User: The target is RNA polymerase subunit sigma from Paenibacillus: MPDASNRSEHARVQSIVEQVQQGSTEAYSELIHIFQRRIYVYCHYLLGNNEEAEDAVQEVLVKGFYEIRRFRPGVSYSAWLYRIAYNHCMNVLKKRKRQRSIIQDYIFSYSSRIAGEVDHSDQIDQLLEQLKPEEKHILILKVIEQYTFDEMEAITGIRNVTLRKKYERIRKKLSSTKQKGGILHARSYGTTK

The starting antibody Fv, numbered sequentially along its heavy (H:) and light (L:) chains, is: VH: EVQLQQSGGELAKPGASVKMSCKSSGYTKTLFSEHWAKQAAGAGLEWIGYIYPYFGIAAYNAAFKGKATLAADKSSSTAYMAAAALTSEDSAVYYCARKTYVVILYWGQGTTLTVSS VL: DVLMTQAPLTLPVSLGDQASISCRSSQALLDGGGDNYFEWYLQKPGQSPALLIYKAFRPASGVPDRFSGSGSGTDFTLKISRVEAEDLGVYYCFQDLHVPFTFGGGTKLEIK

Here is the predicted structure of the unmutated complex.
């Protein structure tokens, strides 16, 4: 049962969230440990820039800490963090677009200095580079985090039917370029959910 | 690249306290955690705990709760470990280490603590 | 606490030999995302520990390809295809999934 491992992780996260909500700021370190790498990788794939991804993960986890008292269990805490991360990354991309006409060369070579902290093949980066930010968001939520489409509707605000159609188009794009990334293969079992 | 420079060796009497430091230089981020480990002479490594400097939040191995206290000064990029009520069993080399978003990668050179009997 | 049991405790070799070190954890180290939170460190004489392998099989930067890691869940193995003098020292396994994080007891690789 692949759901046993994922469900026990979700239950563990919910228990930690409740401890933090009841005043245990020390318990928040466990949430940082669980999510730090995941949020960093997510932001890195959306932004394509190590330094911006590091700033983003800090902003997401800081906001996650200060807003945790207002978190309602209608969606999972991880879904709520990914919503914060998505919104932050879209703001960064929006600012980047506005500044492009003034500072066109600022991004010339920084991505070539990526540290081994996102230690995946260039094939994964090439596949994801072909996707729009919304498509990367959908792919990461469905494949890497293994959310159902109903859960993704709660996270994204996009109707389940539309998410299914968008995901199918993403799958077709990736099939035509031959999936070589371990991350997509390692987390794609149980595709019916 | 991150470099960690630990404070010099300490000689202490039983019952005393010590405070050792770990200064980071190079590429560092405040959400990298600082970890501490103990290695007694002829023994293996034992994880003490970590601190997230940005939040000032620490977690400890239960075996070191009450013995070790972790702190960080973000402005000087320095982490500290204090140890109290020292006994000869606290004699060891103490390492600081920095965890990236993925793994503990960077290690200090170690601080030797000798508690006389 | 997760107990990390290494074998052997001492591994005498001749230069050029193949070496194999095992580590067993008392709890699974595989998370829901398919990653094993398991590392190998080498501590050479008089030095600090240095990362060799992370996430069970991924080599750290600069680690020679004669080092390989394998295993999943609770059983992990480090192999050295042709031992060189610079490989001598104590090898530690480490888990960073369950707090408190824990090391194995170490395996000393030494010349026969």
């Amino acid at each position: 049962m692949p759901d046993a491992s994922n469900r026990s992780e979700h239950a563990r996260v919910q228990s930690i969230v409740e401890q933090v909500q009841q005043g245990s700021t020390e318990a928040y370190s466990e949430l940082i440990h669980i999510f730090q790498r995941r949020i960093y990788v997510y932001c890195h794939y959306l932004l394509g820039n190590n330094e911006e991804a590091e700033d983003a993960v800090q902003e997401v986890l800081v906001k996650g800490f200060y807003e945790i008292r207002r978190f309602r269990p209608g969606v999972s805490y991880s879904a709520w963090l990914y919503r914060i991360a998505y919104n932050h990354c879209m703001n960064v991309l929006k600012k980047r677009k506005r500044q492009r006409s003034i500072i066109q060369d600022y991004i010339f070579s920084y991505s070539s200095r990526i540290a081994g902290e996102v230690d995946h093949s260039d094939q994964i980066d090439q596949l994801l580079e072909q996707l729009k930010p919304e498509e990367k968001h959908i792919l990461i939520l469905k494949v890497i985090e293994q959310y159902t489409f109903d859960e993704m509707e709660a996270i994204t605000g996009i109707r389940n039917v539309t998410l299914r159609k968008k995901y199918e188009r993403i799958r077709k794009k990736l099939s035509s370029t031959k999936q070589k990334g371990g991350i997509l293969h390692a987390r794609s079992y149980g595709t019916t959910k | 690249e991150v470099q960690l420079q630990q404070s010099g060796g300490e000689l202490a009497k039983p019952g005393a306290s010590v405070k050792m430091s770990c200064k980071s230089s190079g590429y560092t981020k405040t959400l990298f955690s600082e970890h501490w480990a103990k290695q007694a002479a002829g023994a293996g490594l034992e994880w003490i705990g970590y601190i997230y400097p940005y939040f000032g939040i620490a977690a400890y191995n239960a075996a070191f709760k009450g013995k070790a206290t972790l702190a960080a000064d973000k402005s000087s990029s320095t982490a500290y470990m204090a140890a109290a009520a020292l006994t000869s069993e606290d004699s060891a080399v103490y390492y600081c280490a920095r965890k990236t978003y993925v793994v503990i990668l960077y290690w200090g050179q170690g601080t030797t603590l000798t508690v006389s009997s | 606490d997760v107990l990390m049991t290494q074998a052997p405790l001492t591994l005498p070799v001749s230069l050029g030999d193949q070496a194999s070190i095992s580590c067993r954890s008392s709890q699974a180290l595989l998370d829901g995302g398919g990653d094993n939170y398991f590392e190998w460190y080498l501590q050479k004489p008089g030095q600090s520990p240095a990362l060799l392998i992370y996430k069970a099989f991924r080599p750290a930067s600069g680690v020679p390809d004669r080092f390989s890691g394998s295993g999943s869940g609770t059983d992990f193995t480090l192999k050295i295809s042709r031992v060189e003098a610079e490989d001598l020292g104590v090898y530690y396994c480490f888990q960073d999934l369950h707090v408190p994080f824990t090391f194995g007891g170490g395996t000393k690789l030494e010349i026969k």

Expert: All structures and outcomes here are computed predictions, untested by experiment.

User: Gain, loss or no change from H:Y52G + H:Y54L?

Expert: A large predicted loss. In CDR-H2, H:Tyr52 rests against the target's Ser29 and Ile32, and H:Tyr54 against Gln58 and Val62. Without both rings, no reliable binding arrangement emerges. Lost packing is a likely cause, but the two changes cannot be separated.

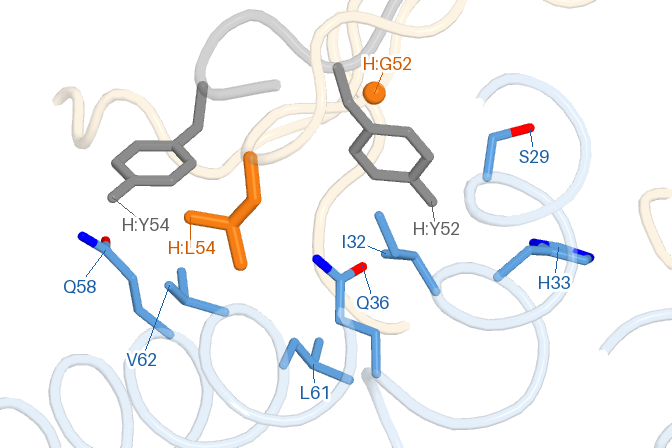
H:Y52G + H:Y54L laid onto the earlier pose, with old side chains gray, new ones orange, and target residues including Ser29, Ile32, Gln58 and Val62 blue. In every panel, a dashed line is a polar contact in that particular model; the text counts only contacts that most of the models share.

User: Does H:L31M + H:I57L leave binding intact?

Expert: Yes, and it is predicted to improve it. In CDR-H1, H:Met31 keeps leucine's backbone hydrogen bond to the target's Gln36 and its packing with Gln58. In CDR-H2, H:Leu57 touches only Tyr28, whereas isoleucine also reached Glu26 and Ser29. These contacts don't explain the gain. Both changes carry forward.

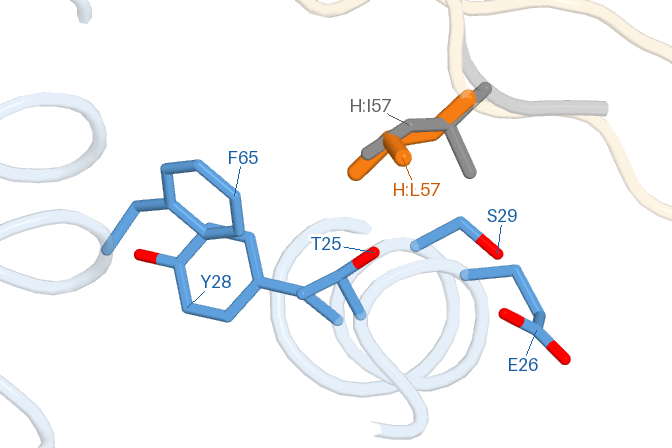
H:I57L beside target Glu26, Tyr28 and Ser29.

User: Is binding diminished in the L:D31N variant?

Expert: No; predicted binding is enhanced. L:Asp31, in CDR-L1, pairs with the target's Arg38 in the starting design but has no lasting partner in the best design so far. Asparagine grazes Ser5 and Glu9, and shedding a negative charge near Glu9 may help. Elsewhere, H:Val102 meets Val118 and L:Arg58 forms a salt bridge with Asp119. The change stays.

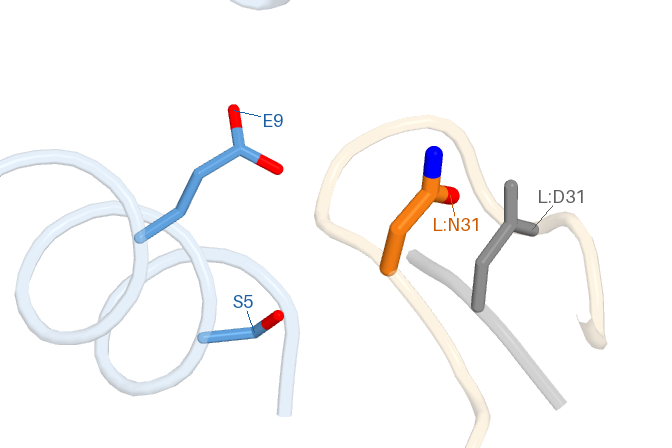
L:D31N near target Ser5 and Glu9.

User: What consequence does H:K29Y have for binding?

Expert: Essentially none is predicted. H:Lys29, in CDR-H1, lies against the target's Glu54 and forms a salt bridge with it. Tyrosine keeps the packing and hydrogen-bonds to Glu54's backbone instead, perhaps an even trade. Lysine remains.

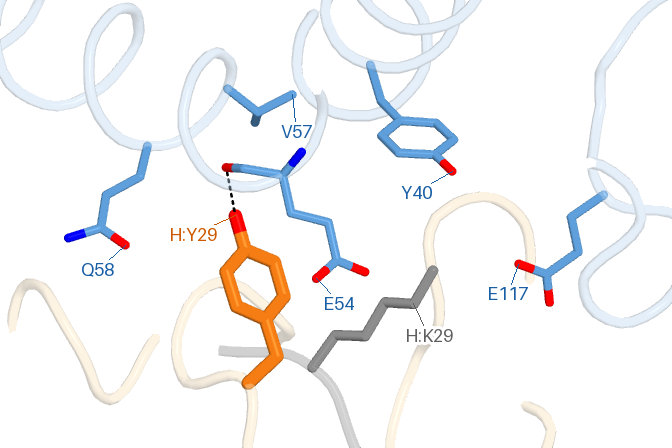
H:K29Y with target Glu54 and its neighbours.

User: Would you expect H:Y54N + H:F55L to destabilise the complex?

Expert: Yes, it is predicted to be less stable. H:Asn54 hydrogen-bonds to the target's Gln58 but gives up Val62. H:Phe55 fills a hydrophobic patch of Tyr28, Ile32, Leu61, Val62 and Phe65; leucine reaches Tyr66 but loses Ile32 and Leu61. The binder shifts, and L:Asp35 loses its salt bridge to Arg37. Smaller side chains probably fit this surface less well, so neither is kept.

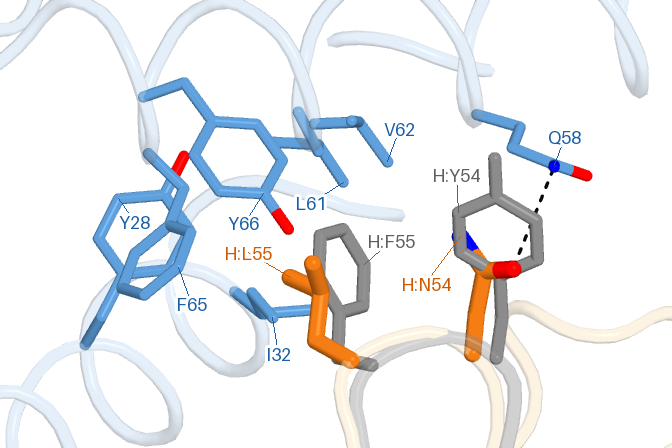
H:Y54N + H:F55L among target Tyr28, Ile32, Gln58, Val62 and Phe65.

User: Does H:Y50F + H:Y54V reduce affinity?

Expert: Yes, predicted affinity falls sharply. H:Tyr50, in CDR-H2, hydrogen-bonds to both the side chain and backbone of the target's Ser29. Phenylalanine still packs there but lacks the hydroxyl for those bonds. H:Val54 touches Gln58 but not Val62. Either loss could matter, and both tyrosines stay.

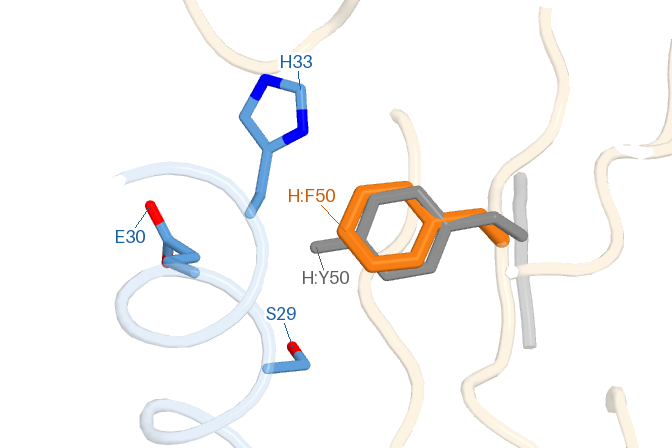
H:Y50F beside target Ser29, Glu30 and His33.

User: Gain, loss or no change from H:Y54W?

Expert: No appreciable change is predicted. Tryptophan covers the target's Gln58 and Val62 as tyrosine does, suggesting room for a larger ring but no reward for it. The best design so far stands.

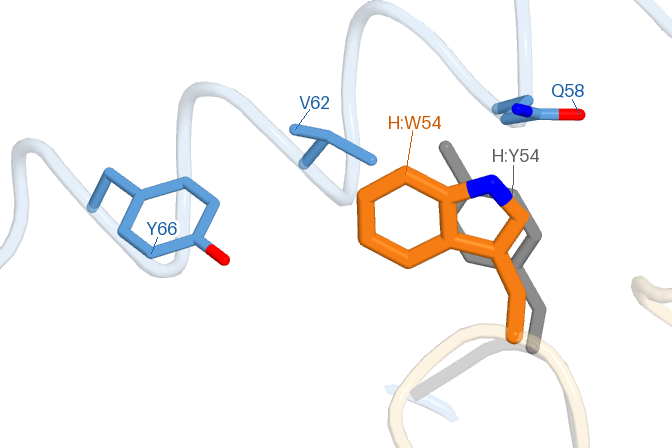
H:Y54W with target Gln58, Val62 and Tyr66.

User: Does H:Y52R leave binding intact?

Expert: No, it severely impairs predicted binding. H:Tyr52 sits against the target's Ser29 and Ile32 and here also hydrogen-bonds to the backbone of His33. With arginine, the binder's placement becomes uncertain. A flexible, charged side chain is probably a poor substitute for a flat ring here, and it is dropped.

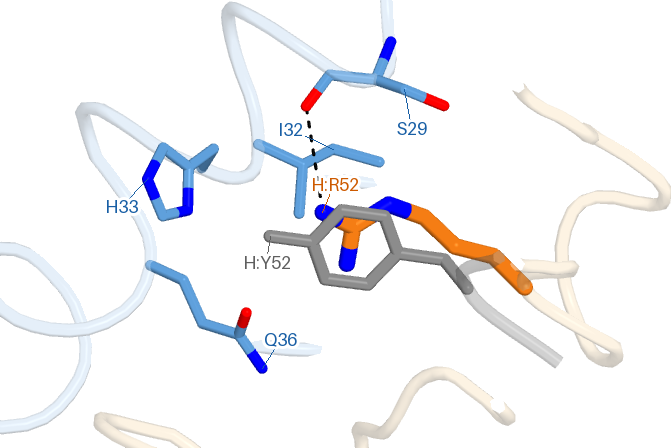
H:Y52R near target Ser29, Ile32, His33 and Gln36.

User: Is binding diminished in the H:Y54P + L:R58Q variant?

Expert: Yes, predicted binding is diminished. Proline only brushes the target's Gln58 and misses Val62. In CDR-L2, neutral L:Gln58 gives up arginine's salt bridge and packing with Asp119. Both chains lose contacts, so either change could be responsible, and neither is retained.

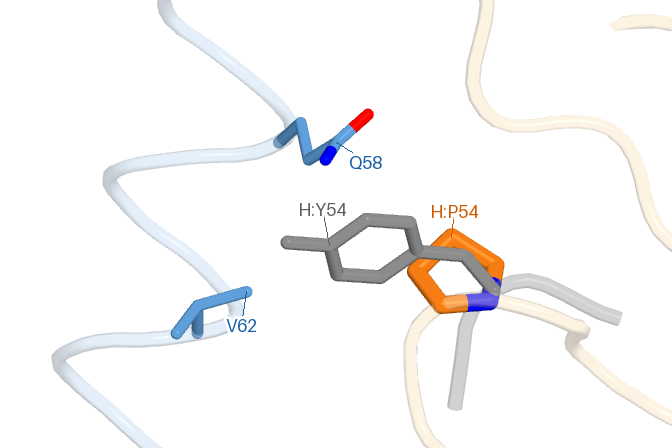
H:Y54P beside target Gln58 and Val62.

User: What consequence does H:Y52V + H:A58Q have?

Expert: Predicted binding becomes much weaker, with no dependable docked structure. Valine removes the ring and hydroxyl that engage the target's Ser29, Ile32 and His33. H:Ala58 only skims Glu26 and Ser29, and glutamine's own effect there is unknown. The pair is discarded.

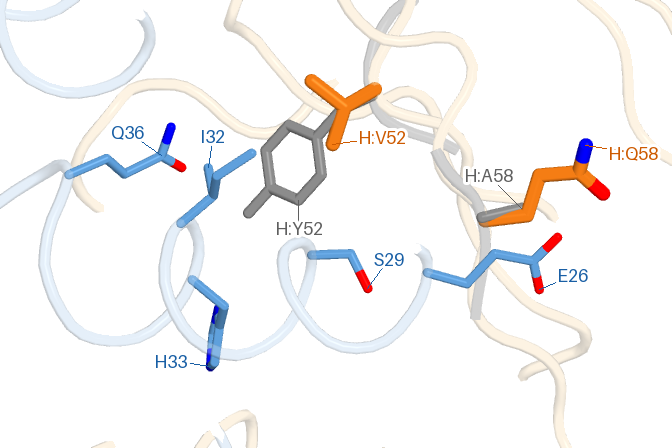
H:Y52V + H:A58Q near target Glu26, Ser29, Ile32 and His33.

User: Would you expect H:Y52N to destabilise the complex?

Expert: Yes, the prediction is a far less stable complex. Asparagine makes only glancing contact with the target's Ile32, and H:Tyr50 loses a hydrogen bond to Ser29. A new salt bridge from L:Lys55 to Asp119 doesn't compensate. With arginine also faring badly alone, this site seems to need tyrosine's shape as well as its polarity. Tyrosine stays.

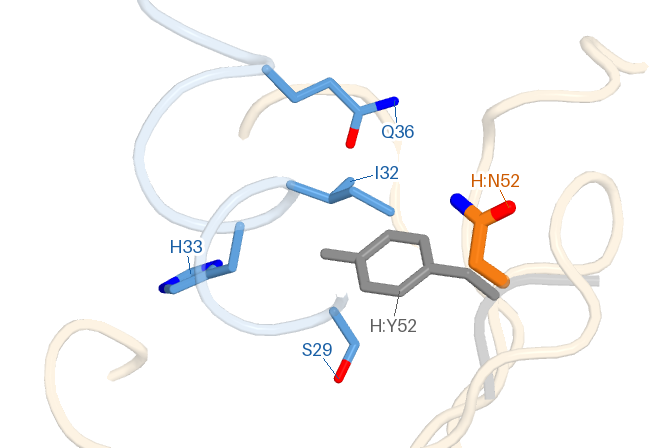
H:Y52N with target Ser29, Ile32, His33 and Gln36.

User: Does L:G33Q reduce affinity?

Expert: No, it raises predicted affinity. L:Gly33, in CDR-L1, has no persistent contact. Glutamine lies along the target's Arg38 and hydrogen-bonds to both Arg38 and Glu145, while the backbone of L:Gly32 bonds to Glu9. An amide both accepts and donates hydrogen bonds, which plausibly suits these oppositely charged partners. It joins the best design so far.

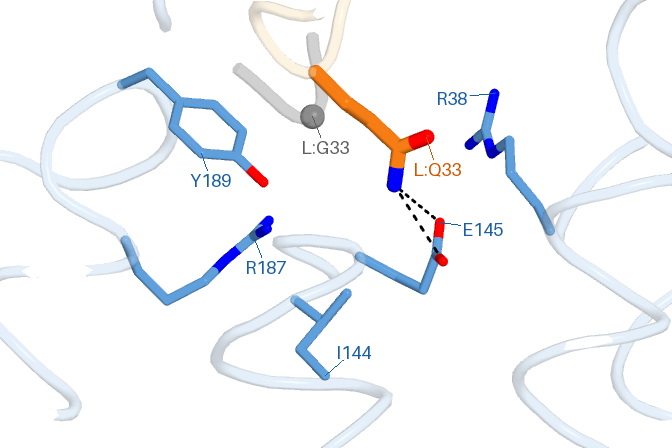
L:G33Q with target Arg38, Ile144 and Glu145.

User: Gain, loss or no change from H:Y54F + L:H98L?

Expert: A predicted gain. H:Phe54 keeps the packing against the target's Gln58 and Val62, so the hydroxyl looks dispensable. In CDR-L3, L:Leu98 leans on Arg12, perhaps its nonpolar stem, where histidine had no regular partner. L:Gly32 also gains a backbone hydrogen bond to Asn6. Neither change can be credited alone, and both carry forward.

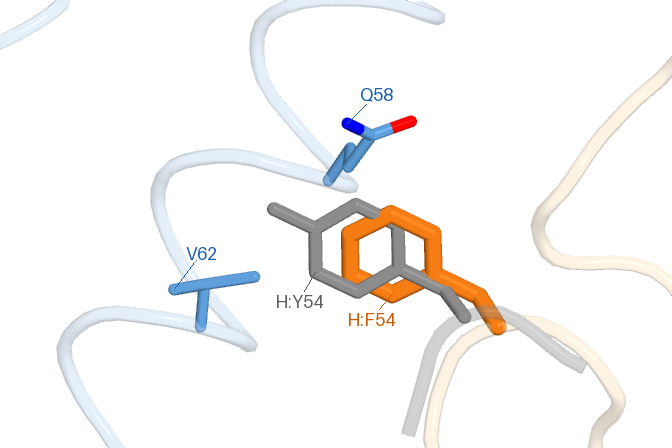
H:Y54F beside target Gln58 and Val62.

User: Does L:F101W leave binding intact?

Expert: No, predicted binding is badly impaired. Both rings contact the target's His33 from CDR-L3, but with tryptophan, hydrogen bonds vanish from H:Thr100 to Gly116 and from L:Gly32 to Asn6. The extra bulk may disturb how the loops sit, though the contacts don't establish that. Phenylalanine remains.

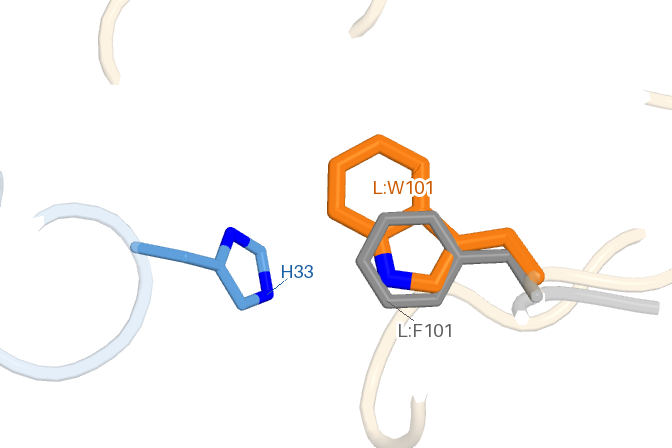
L:F101W against target His33.

User: Is binding diminished in the H:T30K + H:I104L variant?

Expert: No, predicted binding is about the same. In CDR-H1, H:Lys30 adds a backbone hydrogen bond to the target's Glu54 where threonine had no stable contact. In CDR-H3, neither residue at H:104 holds the target. H:Lys29 gains a salt bridge to Glu117, but contacts with Gly116 and Val118 disappear, possibly cancelling the benefit. The pair is left out.

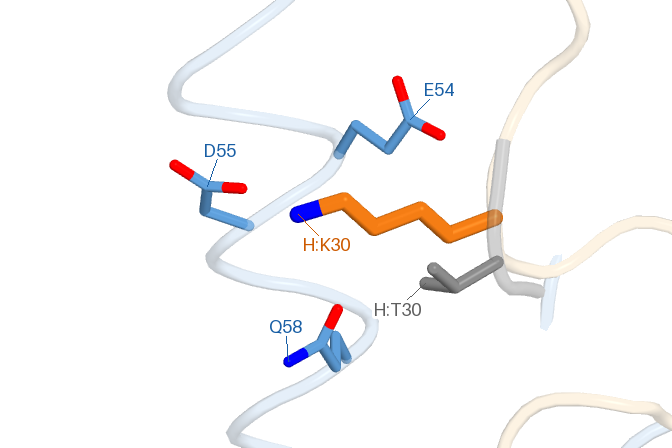
H:T30K near target Glu54, Asp55 and Gln58.

User: What consequence does L:G32S + L:L97Y have?

Expert: Predicted binding is essentially unchanged. L:Ser32 keeps the backbone hydrogen bond to the target's Glu9 and adds bonds to Glu9 and Arg38, but now merely packs against Asn6. In CDR-L3, L:Tyr97 grazes Arg12 and His33 as leucine does. CDR-H3 again loses contacts with Gly116 and Val118, which may offset the new bonds. Neither change is adopted.

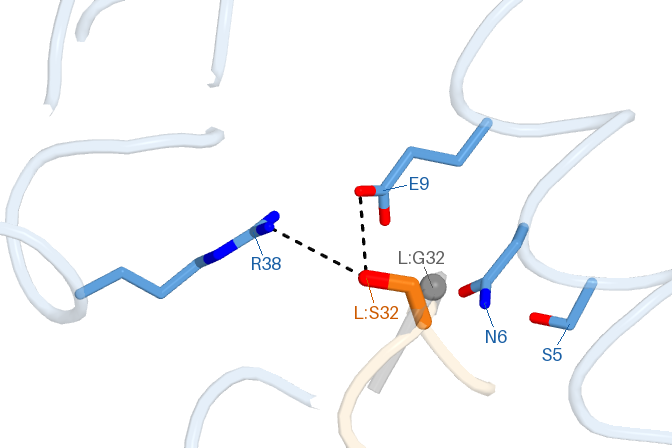
L:G32S with target Ser5, Asn6, Glu9 and Arg38.

User: Which design is best overall?

Expert: The one carrying H:L31M + H:Y54F + H:I57L + L:D31N + L:G33Q + L:H98L. It is predicted to bind far better than the start, with a confidently modelled interface.

Its sequence is: VH: EVQLQQSGGELAKPGASVKMSCKSSGYTKTMFSEHWAKQAAGAGLEWIGYIYPFFGLAAYNAAFKGKATLAADKSSSTAYMAAAALTSEDSAVYYCARKTYVVILYWGQGTTLTVSS VL: DVLMTQAPLTLPVSLGDQASISCRSSQALLNGQGDNYFEWYLQKPGQSPALLIYKAFRPASGVPDRFSGSGSGTDFTLKISRVEAEDLGVYYCFQDLLVPFTFGGGTKLEIK

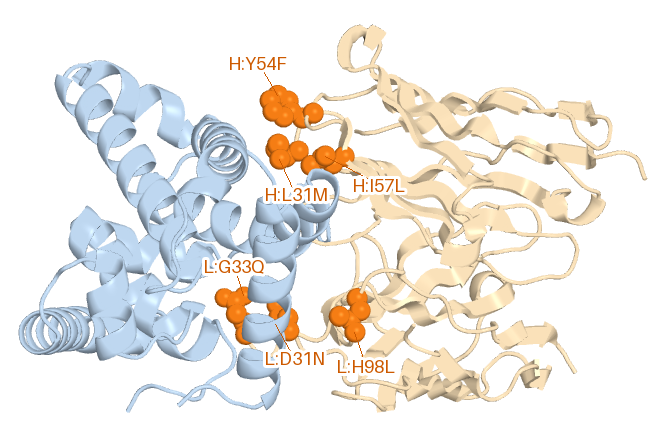
The whole final complex, with the target pale blue, the binder pale orange, and side chains that differ from the start as orange spheres.

User: What does this target want from a binder?

Expert: The predictions favor an aromatic CDR-H2 against the target's helices: tyrosine at H:52 over Ser29 and Ile32 and, on evidence from paired changes, tyrosine at H:50 bonding to Ser29 and phenylalanine at H:55 in the hydrophobic patch. H:54 accepts any of the three large aromatics over Gln58 and Val62. In CDR-H3, H:Tyr101 packs against Gln36, Arg37, Tyr40 and Glu54, while its neighbours hold the loop from Gly116 to Asp119, though these contacts are not tested directly.

On the light chain, they favor neutral amides at L:31 and L:33, the latter bridging Arg38 and Glu145, and phenylalanine at L:101 against His33. The best design also keeps L:Asp35 paired with Arg37 and L:Arg58 with Asp119, and places L:Leu98 on Arg12.

They argue against replacing H:Tyr52 or enlarging L:Phe101, and every candidate with a nonaromatic residue at H:54 fares worse, though always alongside another change.